The target is the bacterial protein uL22, a component of the large ribosomal subunit. The site considered here is a helix and the acidic loop that follows it.

Target sequence: MEPTIKYEAKAVQRYLRRAPRKLRLVADLVRGMNVETAINKLKHLNKAGAIEVSKVIRSASANLQDRFEDEVIEMSDLRIKTIMVDEGPTLKRIQPAPQGRAHPIRKRMSHITVIVEKKDESETTEE

Starting antibody Fv: VH: QVQLVQSGAEVKKPGASVKVSCKASGYNFTWNQIHWVRQAPGQGLEWMGRIQVLAGNTKYAPRLQDRVTMTRDTSTSTVYMELSSLRSEDTAVYYCARMVNYGSGYWGQGTTVTVSS VL: DVVMTQSPLSLPVTLGQPASISCKSSQSLQRDDGKNALNWFQQRPGQSPRRLIYEASNRASGVPDRFSGSGSGTDFTLKISRVEAEDVGVYYCMQTLEHPRTFGQGTRLEIK

Numbering runs sequentially along each chain, not by an antibody scheme. At the start, VH Arg50 forms salt bridges with target Asp66 and Glu69, VL Arg101 with target Glu69 and Asp70, and VH Leu54 rests against target Ser61 and Met75.

Each step ranks a variant against the baseline, the best design so far. All structures and effects described are computed predictions, not measurements.

## Step 1: VH 54 and 98

What happens when VH p.Leu54Tyr and VH p.Arg98Tyr are combined?

Result: Predicted affinity falls, and neither change is kept. VH Leu54, in CDR-H2, contacts target Ser61 and Met75, while VH Arg98, in CDR-H3, grazes target Val72. With both tyrosines, the antibody cannot be placed reliably, and neither change can be blamed alone.

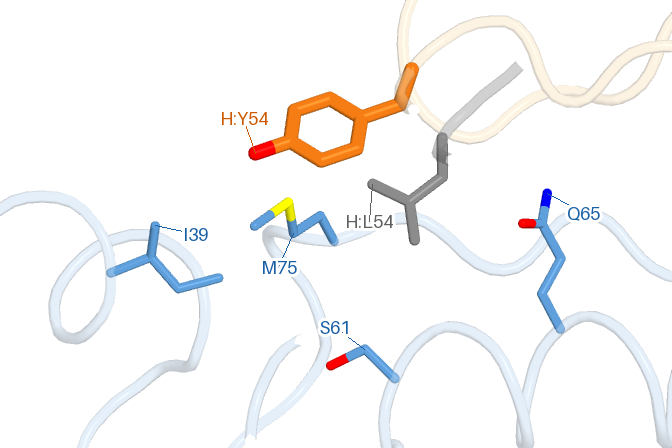
VH p.Leu54Tyr near target Ser61, Gln65 and Met75, with the old side chain gray, the new one orange and target residues blue. Dashes in these pictures mark polar contacts in a single prediction; only those that persist from model to model count as bonds in the text.

## Step 2: VH 32

How does CDR-H1 respond to VH p.Asn32Trp?

Result: The change is predicted to be strongly deleterious and is dropped. Asparagine only brushes target Gln65 and Glu74, and tryptophan leaves the binding geometry uncertain. Its large ring may not fit here.

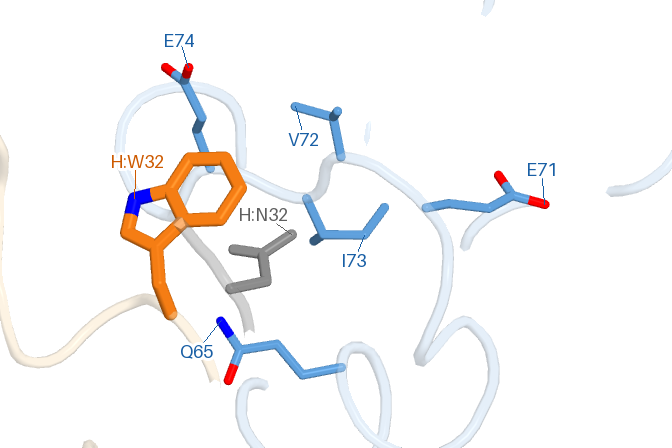
VH p.Asn32Trp with target Gln65, Val72 and Glu74.

## Step 3: VL 96

What does VL p.Thr96Arg do in CDR-L3?

Result: Predicted affinity falls, so the baseline stands. Threonine lightly touches target Asp70. Arginine could in principle pair with that acid, but no dependable complex emerges, perhaps because the longer side chain lacks room.

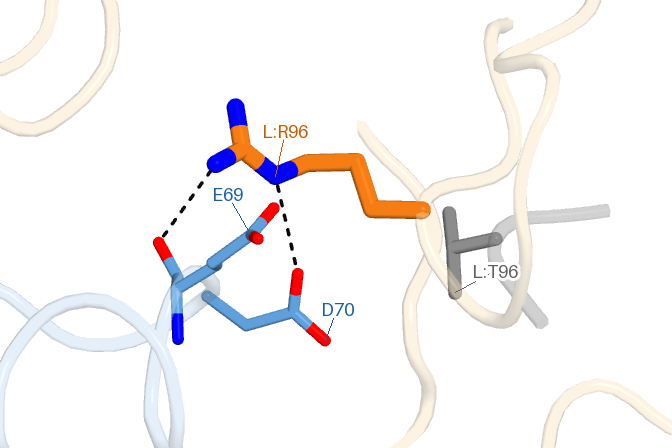
VL p.Thr96Arg with target Glu69 and Asp70.

## Step 4: VH 32

How does VH p.Asn32Leu fare?

Result: The change is predicted to be beneficial and enters the baseline. Leucine gives up asparagine's faint contacts with target Gln65 and Glu74 and makes no lasting ones itself. Neighbouring VH Trp31, however, gains packing against target Ser61 and Gln65 and a hydrogen bond to the target Ile73 backbone, while VH Gln33 loses its packing against target Glu69. Leucine probably acts indirectly, by shaping CDR-H1.

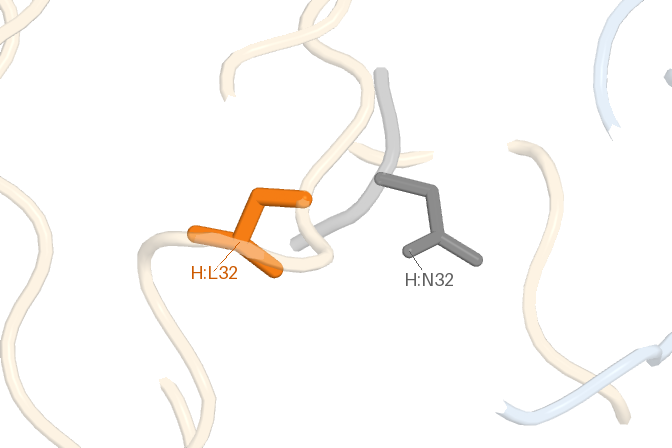
VH p.Asn32Leu in superposed binders, with no target residue near enough to draw.

## Step 5: VH 50

What follows from VH p.Arg50Tyr in CDR-H2?

Result: Predicted affinity falls, and arginine stays. Its salt bridges to target Asp66 and Glu69 give way to a hydrogen bond with Asp66. VH Gln52 also loses its hydrogen bond to that aspartate, and VH Leu54 its packing against target Ser61. A neutral hydroxyl seems a poor substitute for a positive charge between these acids.

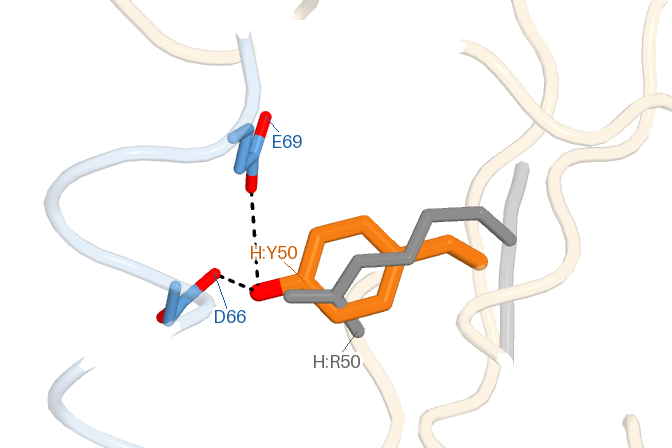
VH p.Arg50Tyr with target Asp66 and Glu69.

## Step 6: VH 100

What is the effect of VH p.Val100Ser in CDR-H3?

Result: Predicted affinity falls sharply, and valine is retained. It lies lightly along the target loop from Glu69 to Val72, whereas the serine variant has no trustworthy placement. A smaller, polar side chain may lose a fit that matters more than those light contacts suggest.

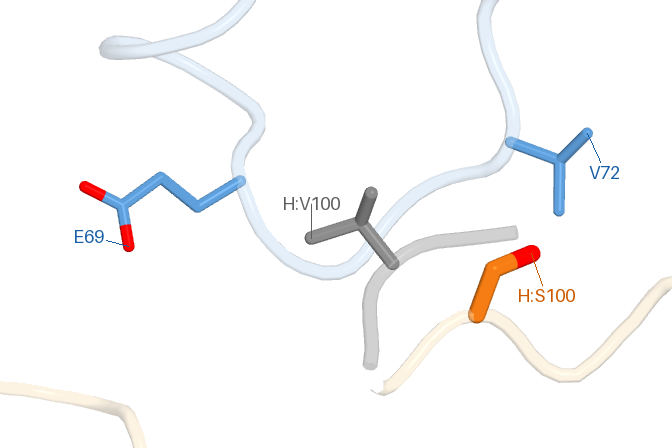
VH p.Val100Ser in superposed binders, with target Glu69 and Val72.

## Step 7: VH 100

And what of VH p.Val100Ile?

Result: This change is predicted to be deleterious and is set aside. Of the target loop residues that valine skims, isoleucine reaches only Asp70. It is also nonpolar and branched, so size apparently matters here as well as chemistry.

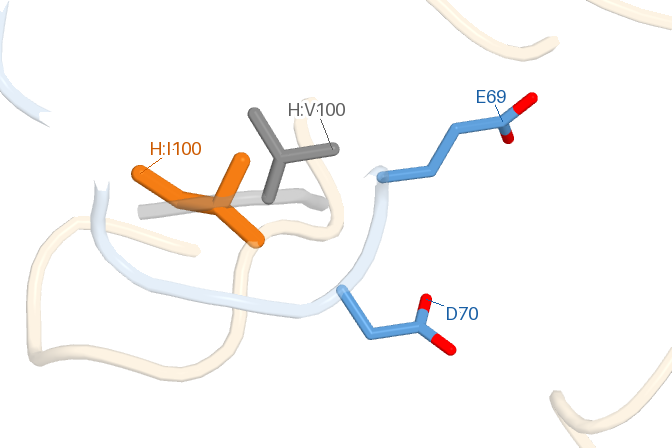
VH p.Val100Ile with target Glu69 and Asp70.

## Step 8: VH 57

What does VH p.Asn57Arg do in CDR-H2?

Result: Predicted affinity rises, and the change is carried forward. Asparagine scarcely reaches target Ala62 and Asp66. Arginine lies against target Ala62, hydrogen-bonds to Asn63 and forms a salt bridge with Asp66. Its reach and charge appear to outweigh losses elsewhere: VH Trp31 gives up its contacts with target Ile73 and Glu74, and VL Arg31 its salt bridge to target Glu71.

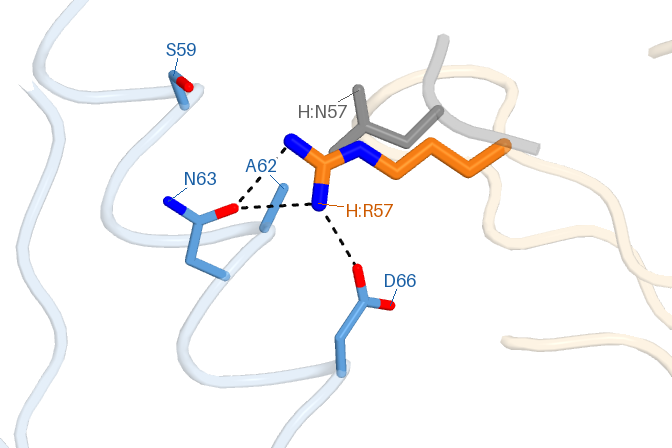
VH p.Asn57Arg with target Ala62, Asn63 and Asp66.

## Step 9: VH 101 and 102

How do VH p.Asn101Met and VH p.Tyr102Ile act together in CDR-H3?

Result: The pair is predicted to be neutral and is not kept. Methionine loses asparagine's backbone hydrogen bond to target Asp70 but extends its packing from Asp70 to Glu71. Isoleucine only grazes target Val72, where tyrosine packs. The gains and losses may cancel.

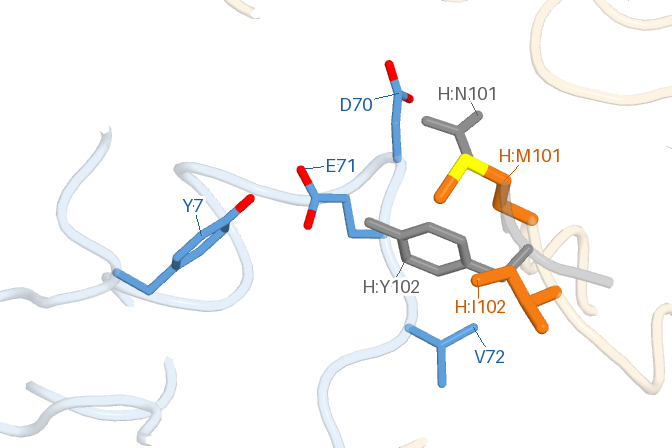
VH p.Asn101Met and VH p.Tyr102Ile with target Asp70, Glu71 and Val72.

## Step 10: VH 55

What comes of VH p.Ala55Gly in CDR-H2?

Result: Predicted affinity is essentially unchanged, and alanine stays. Both residues make only glancing contact with target Ala62, so the methyl group seems to contribute little.

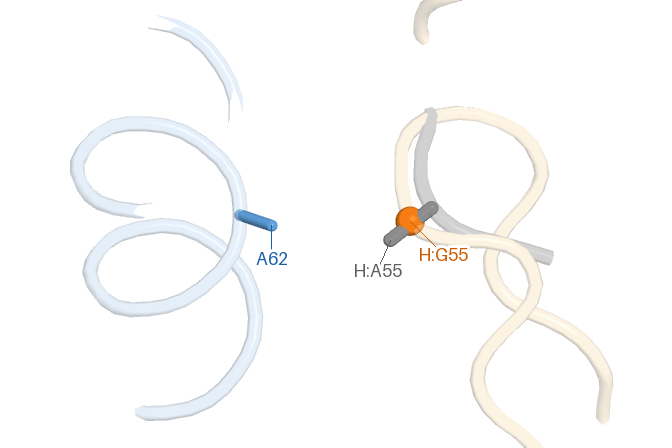
VH p.Ala55Gly with target Ala62.

## Step 11: VH 54 and VL 35

What happens with VH p.Leu54Phe plus VL p.Lys35Arg?

Result: The pair is predicted to be beneficial, and both join the baseline. Leucine now contacts target Ser61 and Ala62, and phenylalanine's broad ring adds Arg58 and Met75. In CDR-L1, VL Arg35 forms a salt bridge with target Glu71, where lysine has no stable partner.

VH Trp31 and VH Gln33 also gain hydrogen bonds to the target backbone, at Ile73 and Gln65 respectively, and VH Gln52 settles against target Gln65. Either change, or both, could be responsible.

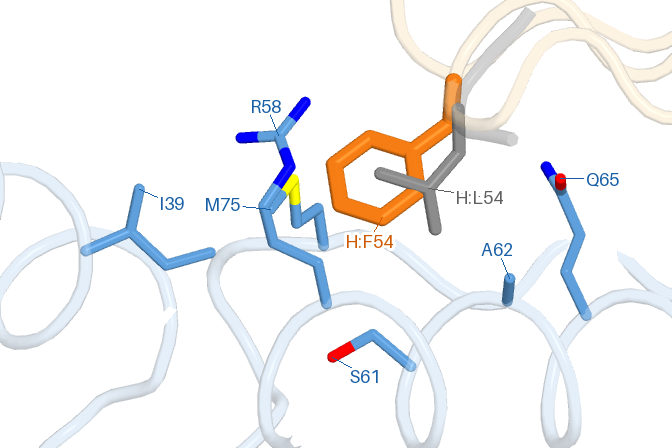
VH p.Leu54Phe with target Arg58, Ser61, Ala62 and Met75.

## Step 12: VH 101

How does VH p.Asn101Lys compare with the baseline?

Result: Predicted affinity falls steeply, and the change is discarded. Asparagine's backbone hydrogen bond and packing with target Asp70 disappear, the antibody shifts, and the lysine lies near target Lys118, suggesting charge repulsion. VH Trp31 and VH Gln33 lose their bonds to the target backbone. New salt bridges, from VH Lys59 to target Glu69 and VH Arg98 to target Glu74, evidently do not compensate.

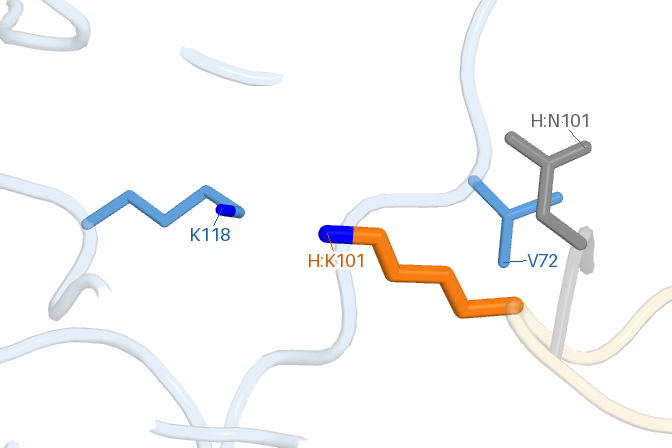
VH p.Asn101Lys in superposed binders, with target Val72 and Lys118.

## Step 13: VH 54

What is the effect of VH p.Phe54His?

Result: It is predicted to be strongly deleterious, so phenylalanine remains. Histidine still meets target Ala62 and hydrogen-bonds to Gln65, but no longer packs against Arg58, Ser61 or Met75. VH Trp31 loses contacts with target Ile73 and Leu78, and VH Gln52 its hydrogen bond to target Gln65. This patch seems to prefer nonpolar bulk to a small polar ring.

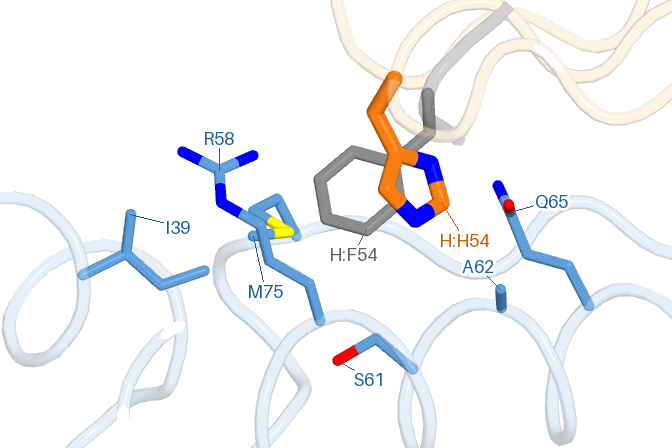
VH p.Phe54His with target Arg58, Ala62, Gln65 and Met75.

## Step 14: VH 32

What follows from VH p.Leu32Tyr?

Result: Predicted affinity falls a long way, and leucine stays. Leucine merely brushes target Gln65, while tyrosine packs against target Val72. However, VH Trp31 loses its packing with target Ser61 and Gln65 and its hydrogen bond to Ile73. Together with step 2, this suggests that an aromatic residue here disturbs CDR-H1.

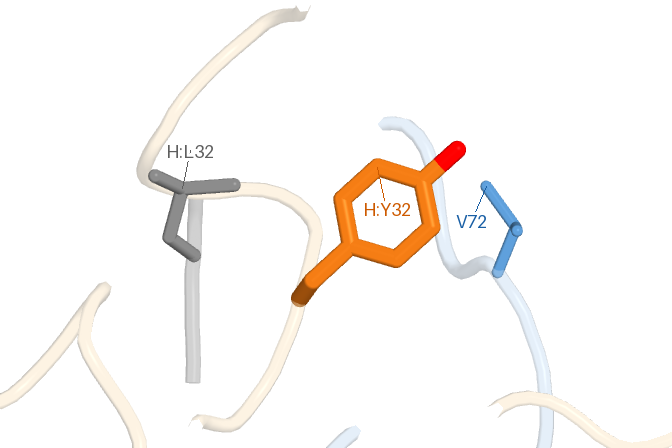
VH p.Leu32Tyr with target Val72.

## Step 15: VH 33

How does CDR-H1 respond to VH p.Gln33Ile?

Result: Predicted affinity rises, giving a new baseline. Isoleucine preserves the packing against target Gln65 and Glu69 but lacks glutamine's hydrogen bond to the Gln65 backbone. VH Gln52 also stops packing against that residue. These contacts do not account for the gain.

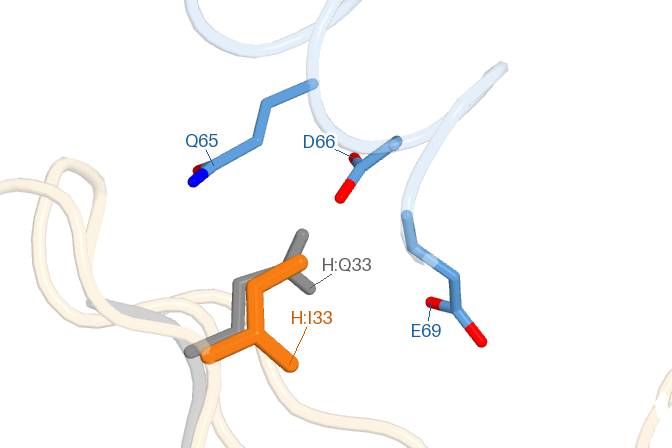
VH p.Gln33Ile with target Gln65, Asp66 and Glu69.

## Step 16: VH 54 and VL 35

What do VH p.Phe54Trp and VL p.Arg35Ile do together?

Result: They are predicted to be neutral, and the baseline holds. Tryptophan trades target Ser61 for Ile39 and adds a hydrogen bond to the target Arg58 backbone, while VH Asn101 gains one to the target Asp70 backbone. Isoleucine loses the salt bridge to target Glu71, and VL Arg31 loses its own to target Asp70. Gains in VH may offset losses in VL.

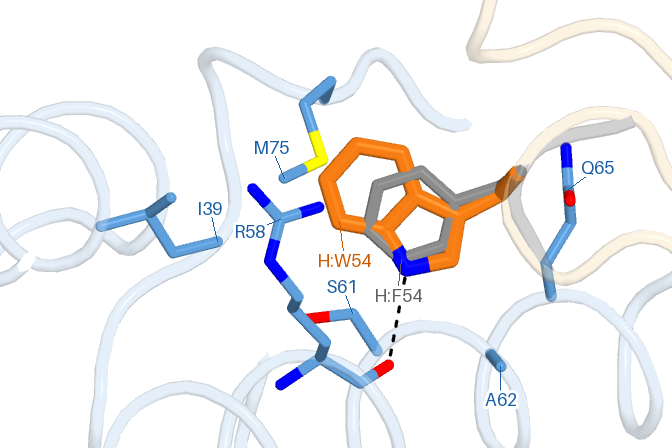
VH p.Phe54Trp with target Ile39, Arg58, Ala62 and Met75.

## Step 17: VH 101

How does VH p.Asn101Asp fare?

Result: Predicted affinity stays about level, and asparagine is retained. Aspartate gives up the backbone hydrogen bond and packing with target Asp70 and just skims Val72. VH Tyr102 gains packing against target Val72, while VH Tyr27 loses it against target Glu74. As in step 9, that backbone bond appears dispensable.

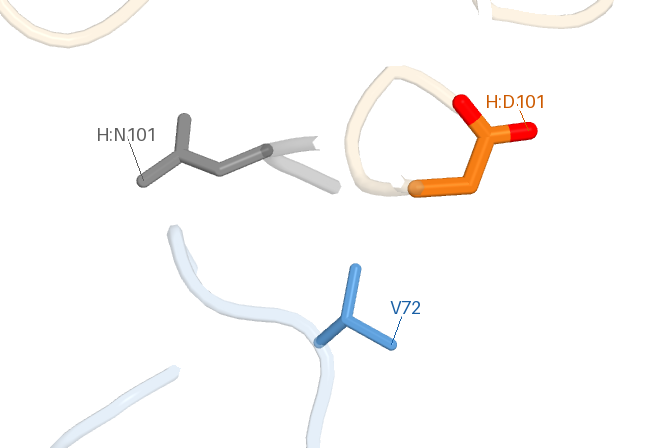
VH p.Asn101Asp in superposed binders, with target Val72.

## The top-ranked design

The step 15 variant ranks highest, with predicted affinity far above the start and a confidently modelled interface. It carries p.Asn32Leu, p.Gln33Ile, p.Leu54Phe and p.Asn57Arg in VH, and p.Lys35Arg in VL.

Final sequence: VH: QVQLVQSGAEVKKPGASVKVSCKASGYNFTWLIIHWVRQAPGQGLEWMGRIQVFAGRTKYAPRLQDRVTMTRDTSTSTVYMELSSLRSEDTAVYYCARMVNYGSGYWGQGTTVTVSS VL: DVVMTQSPLSLPVTLGQPASISCKSSQSLQRDDGRNALNWFQQRPGQSPRRLIYEASNRASGVPDRFSGSGSGTDFTLKISRVEAEDVGVYYCMQTLEHPRTFGQGTRLEIK

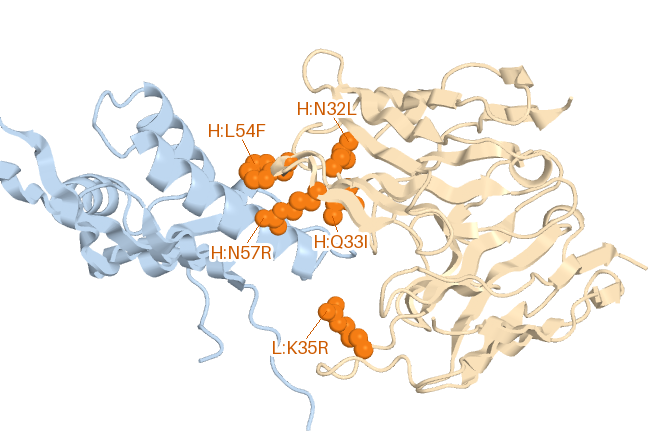
The final complex, with the target pale blue, the binder pale orange and side chains that differ from the start as orange spheres.

## What this target wants

The predictions favor arginines facing the target's acids: VH Arg50 and Arg57 at Asp66, VH Arg50 and VL Arg101 at Glu69, VL Arg31 and Arg101 at Asp70, and VL Arg35 at Glu71. Along the target helix and around its Met75, they favor broad, largely nonpolar rings, supplied by VH Trp31 and Phe54, with hydrogen bonds from VH Gln52. Aliphatic residues fare best in the supporting positions, VH Leu32, Ile33 and Val100.

They disfavor aromatics at VH 32, tyrosine at VH 50, histidine at VH 54, and serine or isoleucine at VH 100. Positive charge also needs the proper place: despite the acidic site, lysine at VH 101 and arginine at VL 96 both lower predicted affinity.